Antibody Fv variants against a RelE/ParE family toxin

The target is a type II toxin-antitoxin system RelE/ParE family toxin from Cyanobacteriota.

Target sequence: MYRVRLQATVYDERKALPGNIRQRMKSLIDSLAKEPRPYNSIELDLEEVDTDWEIRRIRLSMWRVIYAIDEEFQQVAVLAIRKRPPYDYEDISDLLANLE

Starting Fv, with its heavy chain (HC) and light chain (LC) each numbered sequentially: VH: EVQLVQSGAEVKKPGESLKISCKGSGYTFIKRAIGWVRQMPGKGLEWMGLIRPRRDKTEYSPSFQGQVTISADKSITTAYLQWSSLKASDTAMYYCAREDDQDPPALSSWGQGTLVTVSS VL: DIVMTQTPLSSPVTLGQPASISCRSSQSVETIFDVTYLSWLQQRPGQPPRLLIYEVSDRDSGVPDRFSGSGAGTDFTLKISRVEAEDVGVYYCMQTVQLPLTFGGGTKVEIK

Predicted structure:
């Protein structure tokens, strides 16, 4: 089982979700503890980001959960919940730096 | 630009071994799965399996489990499909395909195909 | 395994006229997270397959707008509003909701 933690801003992002989506989003995030690499997730290829973390994205409806996997310590850090289409990854380096 | 370049056509006899290749370029090889698809002459498409190169994780269709081996060499960004003992029924076109950068994943990039002919 | 059934098997069409291809899955290709993993591939004669449409209705880059997809649940349709000579080939639906990935049997579009 992986240890799943949320970045501070993710709590606010989840709270801002529509009510019917909020609980389903919690369930999706909780499920990453047993399987952090479900088939319907995709690894992000962020050329500008220099990290040892495996960065992945999984989708719920119009929303994306962006998260990082540290396999050595078997932990998952949920970095952001974002609505499509803004694929703004400019701050991923900053979010990853806050993990350290 | 994403490219998948496959090895050339093969003419083999039953019982021989074979390993065909699919070299990927224009993307980060370890971050995308490569799948293999069979198309028998005049027939449709059949998914055989895939490899995720980062951790060498393979998944096989039940129809192909134990019949072929899928592998990869990360140092040369190449995936492989191999048979230890070919049968005449292995005569087909074989494609490699890469999972998409888009959301949700699909098979967006395809190799040119490798024709394998197995006959006496 | 999810069985994908396409109709018709062959669709001869007059140039400039529409074509419609049906795909039915043996079970839902929607996740509980409201994402539908249904794609369409085009295979022109002598060529590898090409991704045409993903997520039911989203055209891949460079795909002309005469191609449109629709559907939900287990029933999906690919339409070509005005068939051109370059549209000749075999069209496959594909589900990517679960392994093994599975394809429809194909629909051949040809000019009559």
């Amino acid at each position: 089982m992986y240890r799943v933690r949320l970045q501070a801003t993710v709590y606010d992002e989840r709270k801002a979700l529509p009510g019917n989506i909020r609980q389903r989003m919690k369930s999706l995030i909780d499920s990453l503890a047993k399987e952090p690499r479900p088939y319907n997730s995709i690894e992000l290829d962020l050329e500008e980001v220099d990290t040892d973390w495996e960065i992945r994205r999984i989708r719920l409806s119009m929303w994306r959960v962006i998260y990082a996997i540290d396999e050595e310590f078997q932990q998952v850090a949920v970095l952001a919940i974002r609505k499509r289409p803004p694929y703004d990854y400019e701050d991923i380096s900053d979010l990853l730096a806050n993990l350290e | 630009e994403v490219q998948l370049v496959q090895s050339g056509a093969e003419v083999k006899k039953p019982g021989e071994s074979l390993k065909i290749s699919c070299k990927g370029s224009g993307y980060t090889f370890i971050k995308r799965a490569i799948g293999w698809v069979r198309q028998m002459p005049g027939k449709g498409l059949e998914w055989m399996g895939l490899i995720r190169p980062r951790r060498d994780k393979t998944e096989y269709s039940p129809s192909f489990q134990g019949q072929v081996t899928i592998s990869a060499d990360k140092s040369i960004t190449t995936a492989y499909l191999q048979w230890s003992s070919l049968k005449a029924s292995d005569t087909a076109m074989y494609y490699c395909a890469r999972e998409d950068d888009q959301d949700p994943p699909a098979l967006s990039s395809w190799g040119q195909g490798t024709l394998v002919t197995v006959s006496s | 395994d999810i069985v994908m059934t396409q109709t018709p098997l062959s669709s001869p069409v007059t140039l400039g006229q529409p074509a419609s291809i049906s795909c039915r899955s043996s079970q839902s290709v929607e996740t509980i997270f409201d994402v539908t993993y249904l794609s369409w591939l085009q295979q022109r004669p002598g060529q590898p397959p090409r991704l045409l449409i993903y997520e039911v209705s989203d055209r891949d880059s460079g795909v002309p707008d005469r191609f449109s997809g629709s559907g939900a649940g287990t029933d999906f349709t690919l339409k070509i509003s005005r068939v051109e000579a370059e549209d000749v080939g075999v069209y496959y639906c594909m589900q990517t909701v679960q392994l093994p990935l599975t394809f429809g049997g194909g629909t051949k579009v040809e000019i009559k």

Every structure and binding outcome here comes from computation rather than measurement.

Q: In what direction, if any, would LC F33Y move predicted binding?

A: It stays about level, and the starting design remains the incumbent. The start has no reliably modelled pose to compare with. The new CDR-L1 tyrosine rests on target Leu28 and Leu60 and shares a backbone hydrogen bond with target Ser61.

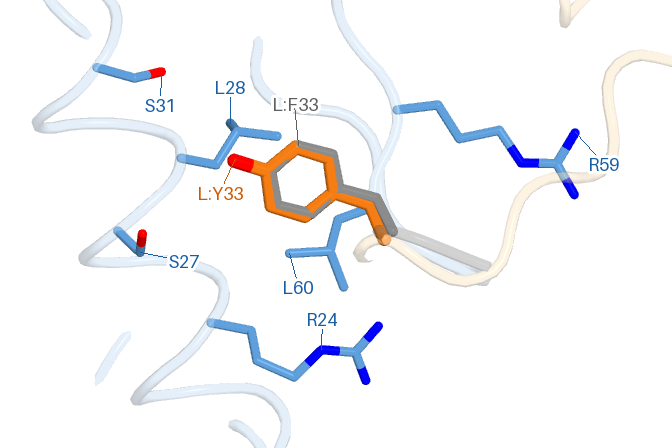
LC F33Y, old side chain gray and new orange, with target residues including Leu28 and Leu60 in blue. Here and below, any dashes link polar atoms that lie close in one sampled model; the text counts only contacts that most of the models share.

Q: Is HC R54K a predicted help, a hindrance, or neither?

A: A hindrance, so HC Arg54 stays. Neither design settles convincingly on the target, so contacts cannot explain the cost of this CDR-H2 change.

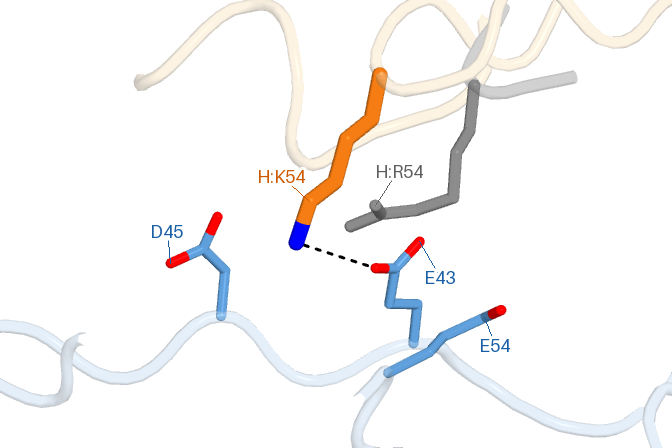
HC R54K with target Glu43, Asp45 and Glu54.

Q: Is the modelled interaction likely to be reinforced by HC D103S?

A: Yes, likely reinforced, and this design becomes the incumbent. The complex now has a credible pose, although HC Ser103 in CDR-H3 makes no consistent target contact. Removing a negative charge may help the loop settle, but the contacts do not show why.

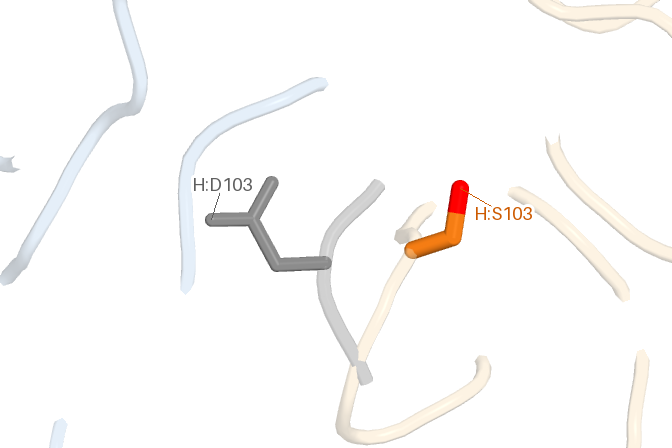
HC D103S with the two binders superimposed and no target residue near enough to draw.

Q: Suppose LC F33Y is swapped into this new incumbent. Would that be a predicted upgrade?

A: No, more of a wash, and LC Phe33 stays. Both rings lie against target Leu28 and Leu60, with the same backbone bond to target Ser61. The extra hydroxyl appears to add nothing.

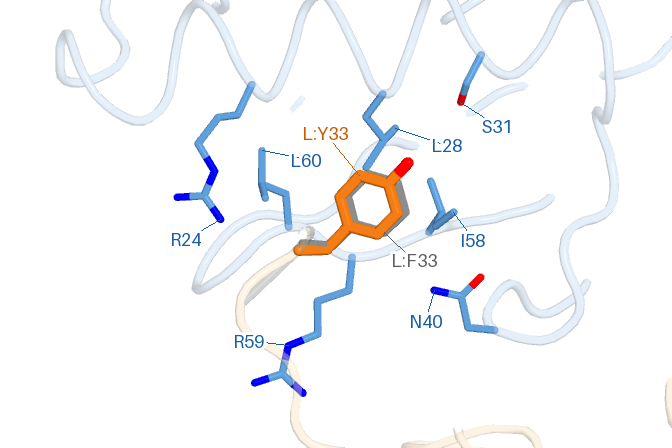
LC F33Y with target Leu28, Asn40, Arg59 and Leu60.

Q: What is the expected affinity change for HC K31R?

A: A decrease, so the change is dropped. HC Lys31 in CDR-H1 lies against target Glu43 and Asp45, forming a salt bridge with the latter. With arginine, the pose becomes uncertain. Since the charge is preserved, the bulkier tip may fit this acidic loop poorly.

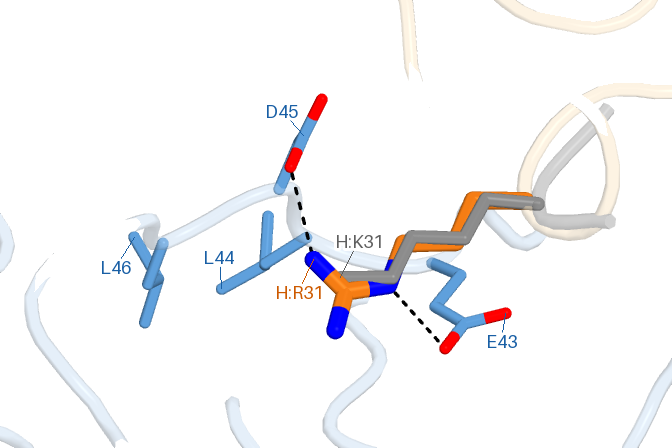
HC K31R with target Glu43, Leu44, Asp45 and Leu46.

Q: Which way, if any, would HC R55L move computed binding?

A: Neither way, and the incumbent holds. HC Arg55 in CDR-H2 touches target Glu71 but sits near the like charge of target Arg37. Leucine removes that pairing and leans on Arg37 while losing Glu71, possibly an even trade.

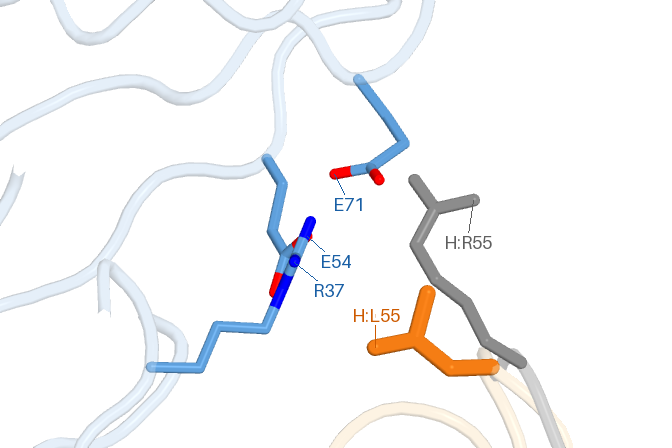
HC R55L with target Arg37, Glu54 and Glu71.

Q: What is the predicted verdict on LC F33N: help, hindrance, or neither?

A: Neither, really, so it is not kept. Asparagine loses the ring's contact with target Leu28 but hydrogen-bonds to the backbone of target Arg59, which may compensate. The contacts with target Leu60 and Ser61 persist.

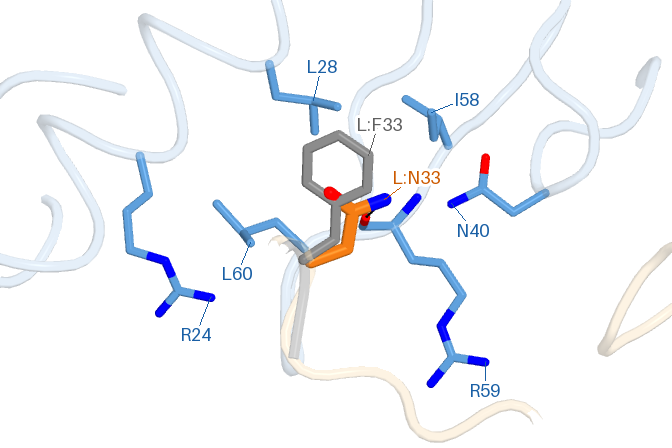
LC F33N with target Leu28, Arg59 and Leu60.

Q: Is HC I30W expected to reinforce the interaction?

A: No, it is likely left as is, and HC Ile30 stays. Isoleucine and tryptophan both only graze target Glu43, so the extra bulk in CDR-H1 seems to go unused. A salt bridge appears between HC Arg55 and target Glu54, without evident benefit.

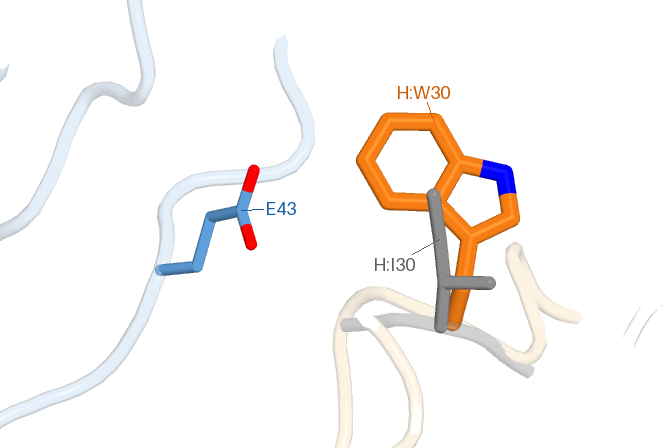
HC I30W with target Glu43.

Q: Suppose HC R55E is swapped in. Would modelled binding get an upgrade?

A: No, a wash, and the incumbent stands. Reversing the charge turns the like-charge pairing with target Arg37 into a salt bridge, and HC Thr28 gains a backbone hydrogen bond to target Asp45. However, the glutamate sits near target Glu54. In such mixed surroundings, either charge probably meets some repulsion.

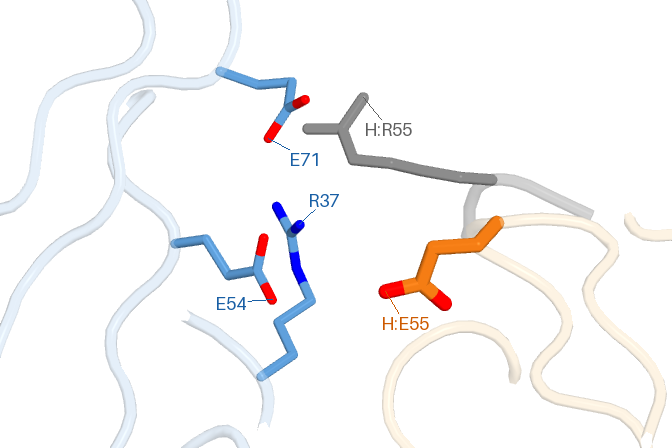
HC R55E with target Arg37, Glu54 and Glu71.

Q: What affinity change is expected for LC F33Q?

A: None to speak of, so the change is set aside. Glutamine gives up target Leu28 and hydrogen-bonds to target Asn40 and the Arg59 backbone, while keeping the Leu60 and Ser61 contacts. As with asparagine, polar bonds seem to stand in for hydrophobic packing.

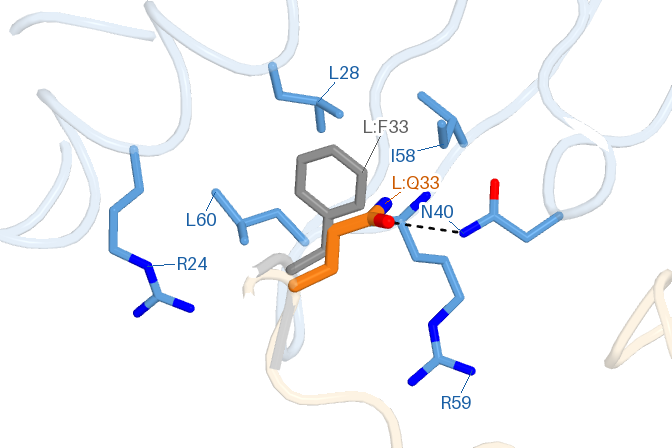
LC F33Q with target Leu28, Asn40, Arg59 and Leu60.

Q: In what direction, if any, would HC R52F move predicted binding?

A: Upward, and it joins HC D103S in the incumbent. HC Arg52 in CDR-H2 sits near another positive side chain, target Arg56. Phenylalanine removes that charge and rests against target Tyr39, while HC Arg55 comes to lie on target Arg37. Relieved repulsion and aromatic packing may both contribute.

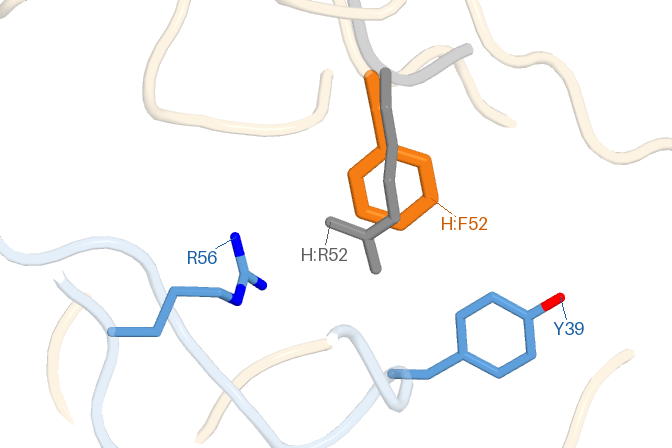
HC R52F with target Tyr39 and Arg56.

Q: Is LC D34Q a help, a hindrance, or neither for computed binding?

A: A major hindrance, so LC Asp34 stays. This CDR-L1 aspartate forms a salt bridge with Arg24 on a target helix and touches target Ser61. With the longer, neutral glutamine, no dependable pose emerges, suggesting that the charge pair anchors the loop.

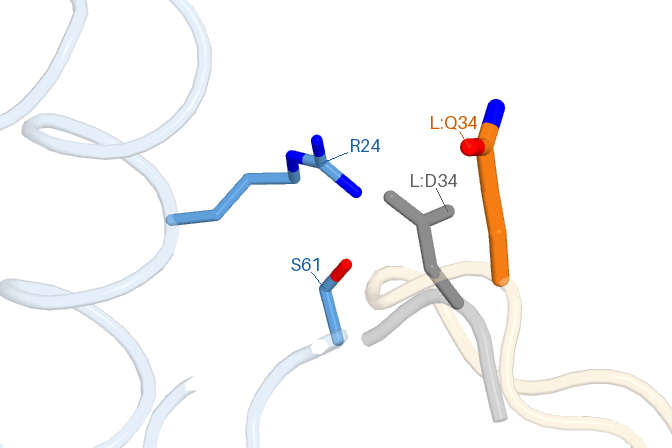
LC D34Q superimposed on the incumbent's pose, with target Arg24 and Ser61.

Q: Is the modelled interaction likely to be reinforced by HC E99D?

A: No, likely undermined severely, and the incumbent holds. HC Glu99 in CDR-H3 lies against target Ile42, whereas the aspartate design cannot be placed reliably. Aspartate keeps the charge but is one carbon shorter, so reach or support for the loop's shape probably matters.

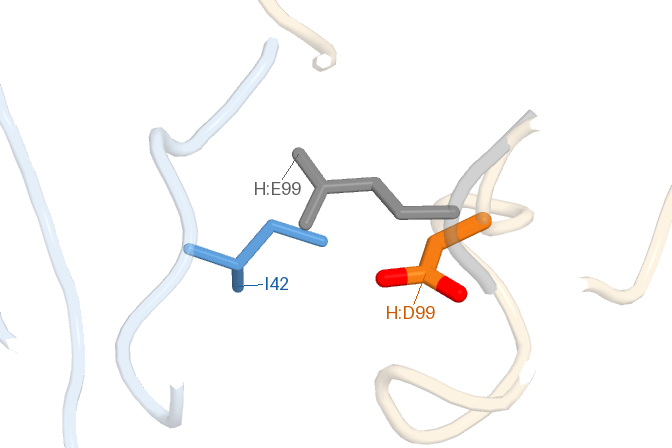
HC E99D superimposed on the incumbent's pose, with target Ile42.

Q: Suppose HC P105M is swapped in. Would that be a predicted upgrade?

A: Yes, an upgrade, and it is carried forward. Both residues contact target Tyr39, but the surroundings shift. HC Arg54 gains a salt bridge with target Glu54, and HC Pro104 trades target Ile42 for Ser41. HC Arg32 also leaves Ile42, and HC Asp101 loses a backbone hydrogen bond to target Arg57. Flexible methionine may let CDR-H3 seat better while preserving hydrophobic contact with the tyrosine.

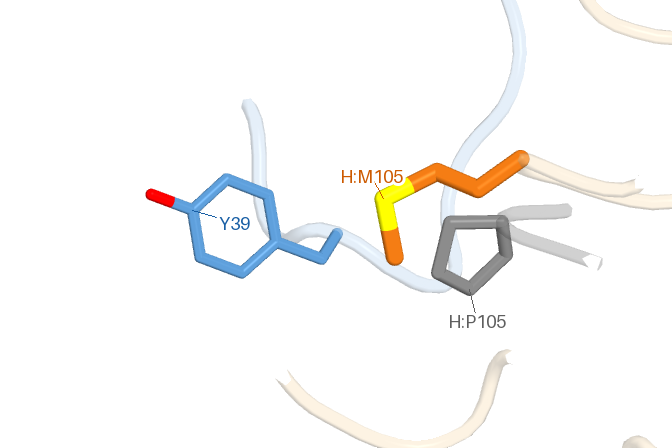
HC P105M with target Tyr39.

Q: What is the expected affinity change for HC D100S?

A: None to speak of, and HC Asp100 stays. Either residue only brushes target Ile42, so this CDR-H3 charge seems to matter little.

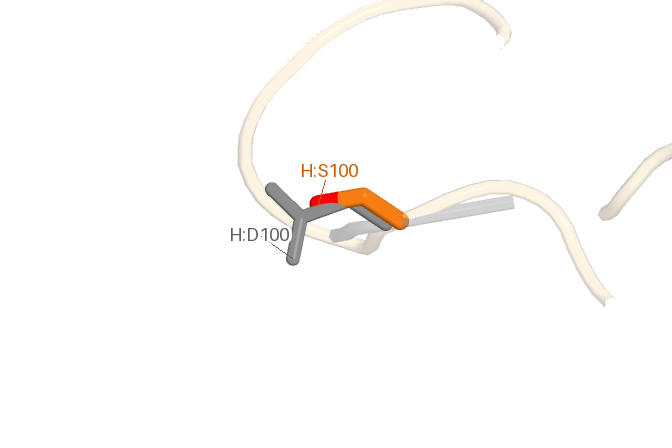
HC D100S, with no target residue near enough to draw.

Q: Which way, if any, would LC F33M move modelled binding?

A: It stays put, as does the incumbent. Methionine reproduces phenylalanine's packing against target Leu28 and Leu60 and the backbone bond to target Ser61, so an aromatic ring appears unnecessary.

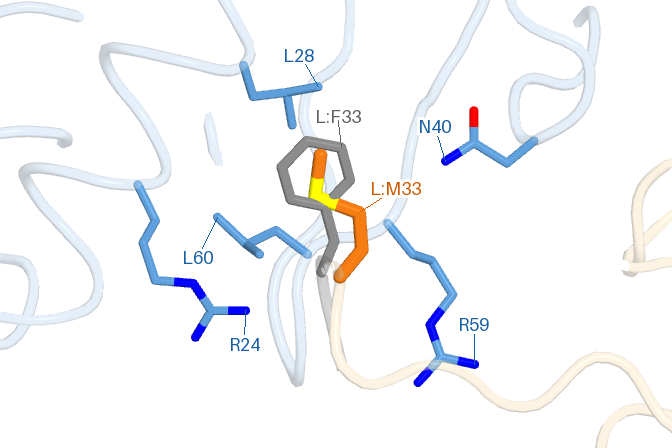
LC F33M with target Leu28, Arg59 and Leu60.

Q: What is the predicted verdict on HC P104Y: help, hindrance, or neither?

A: A hindrance, so the change is dropped. HC Pro104 in CDR-H3 fits against target Asn40 and Ser41. Tyrosine touches target Tyr39, Asn40 and Ile42 and hydrogen-bonds to the Tyr39 backbone, while LC Phe33 picks up Asn40. Yet HC Phe52 loses its packing on Tyr39, HC Glu59 its hydrogen bond to Tyr39, and HC Glu99 its contact with Ile42. The large ring seems to displace more useful contacts than it supplies.

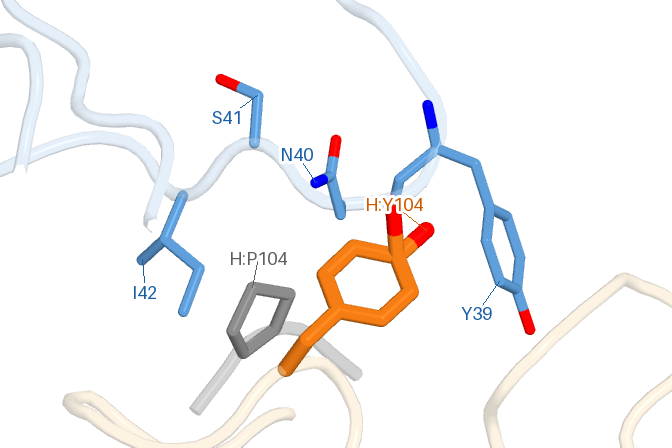
HC P104Y with target Tyr39, Asn40, Ser41 and Ile42.

The best design overall carries HC R52F, D103S and P105M. Its predicted binding is far better than the start's, and its interface is modelled with confidence.

Final sequence: VH: EVQLVQSGAEVKKPGESLKISCKGSGYTFIKRAIGWVRQMPGKGLEWMGLIFPRRDKTEYSPSFQGQVTISADKSITTAYLQWSSLKASDTAMYYCAREDDQSPMALSSWGQGTLVTVSS VL: DIVMTQTPLSSPVTLGQPASISCRSSQSVETIFDVTYLSWLQQRPGQPPRLLIYEVSDRDSGVPDRFSGSGAGTDFTLKISRVEAEDVGVYYCMQTVQLPLTFGGGTKVEIK

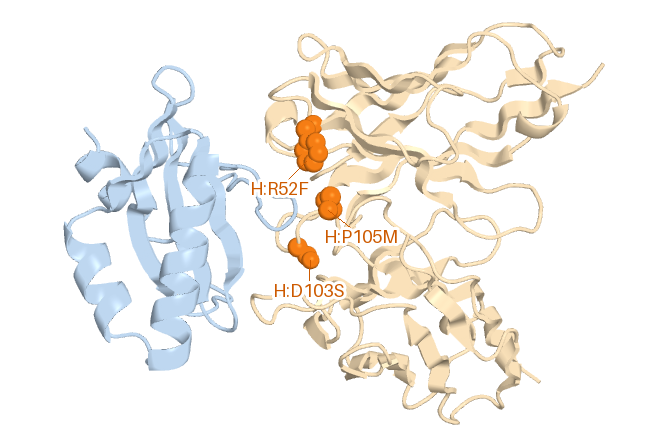
The final complex, with the target pale blue, the binder pale orange and side chains that differ from the start as orange spheres.

The predictions favor a binder that surrounds the target loop from Tyr39 to Asp45. Target Tyr39 suits hydrophobic partners, here HC Phe52, HC Met105 and LC Leu99, plus a hydrogen bond from HC Glu59. Further along, compact HC Pro104 fits against Asn40 and Ser41, HC Glu99 reaches Ile42, and HC Lys31 pairs with Asp45.

Around that loop, they favor complementary charges, most clearly LC Asp34 against target Arg24. HC Arg54 pairs with target Glu43 and Glu54. LC Glu55 and Asp58 pair with target Arg59 and Arg84 respectively, though no design tests them. At HC 103, neutral serine is preferred to aspartate despite having no steady contact.

LC 33 accepts aromatic, aliphatic and amide side chains, all of which keep the backbone bond to target Ser61, and the changes tried at HC 30, 55 and 100 make little difference. The predictions argue against arginine at HC 52 beside target Arg56, a bulky ring at HC 104, and loss of the acid at LC 34. Even charge-preserving changes at HC 31, 54 and 99 lower predicted binding, so side-chain length and shape appear to count there.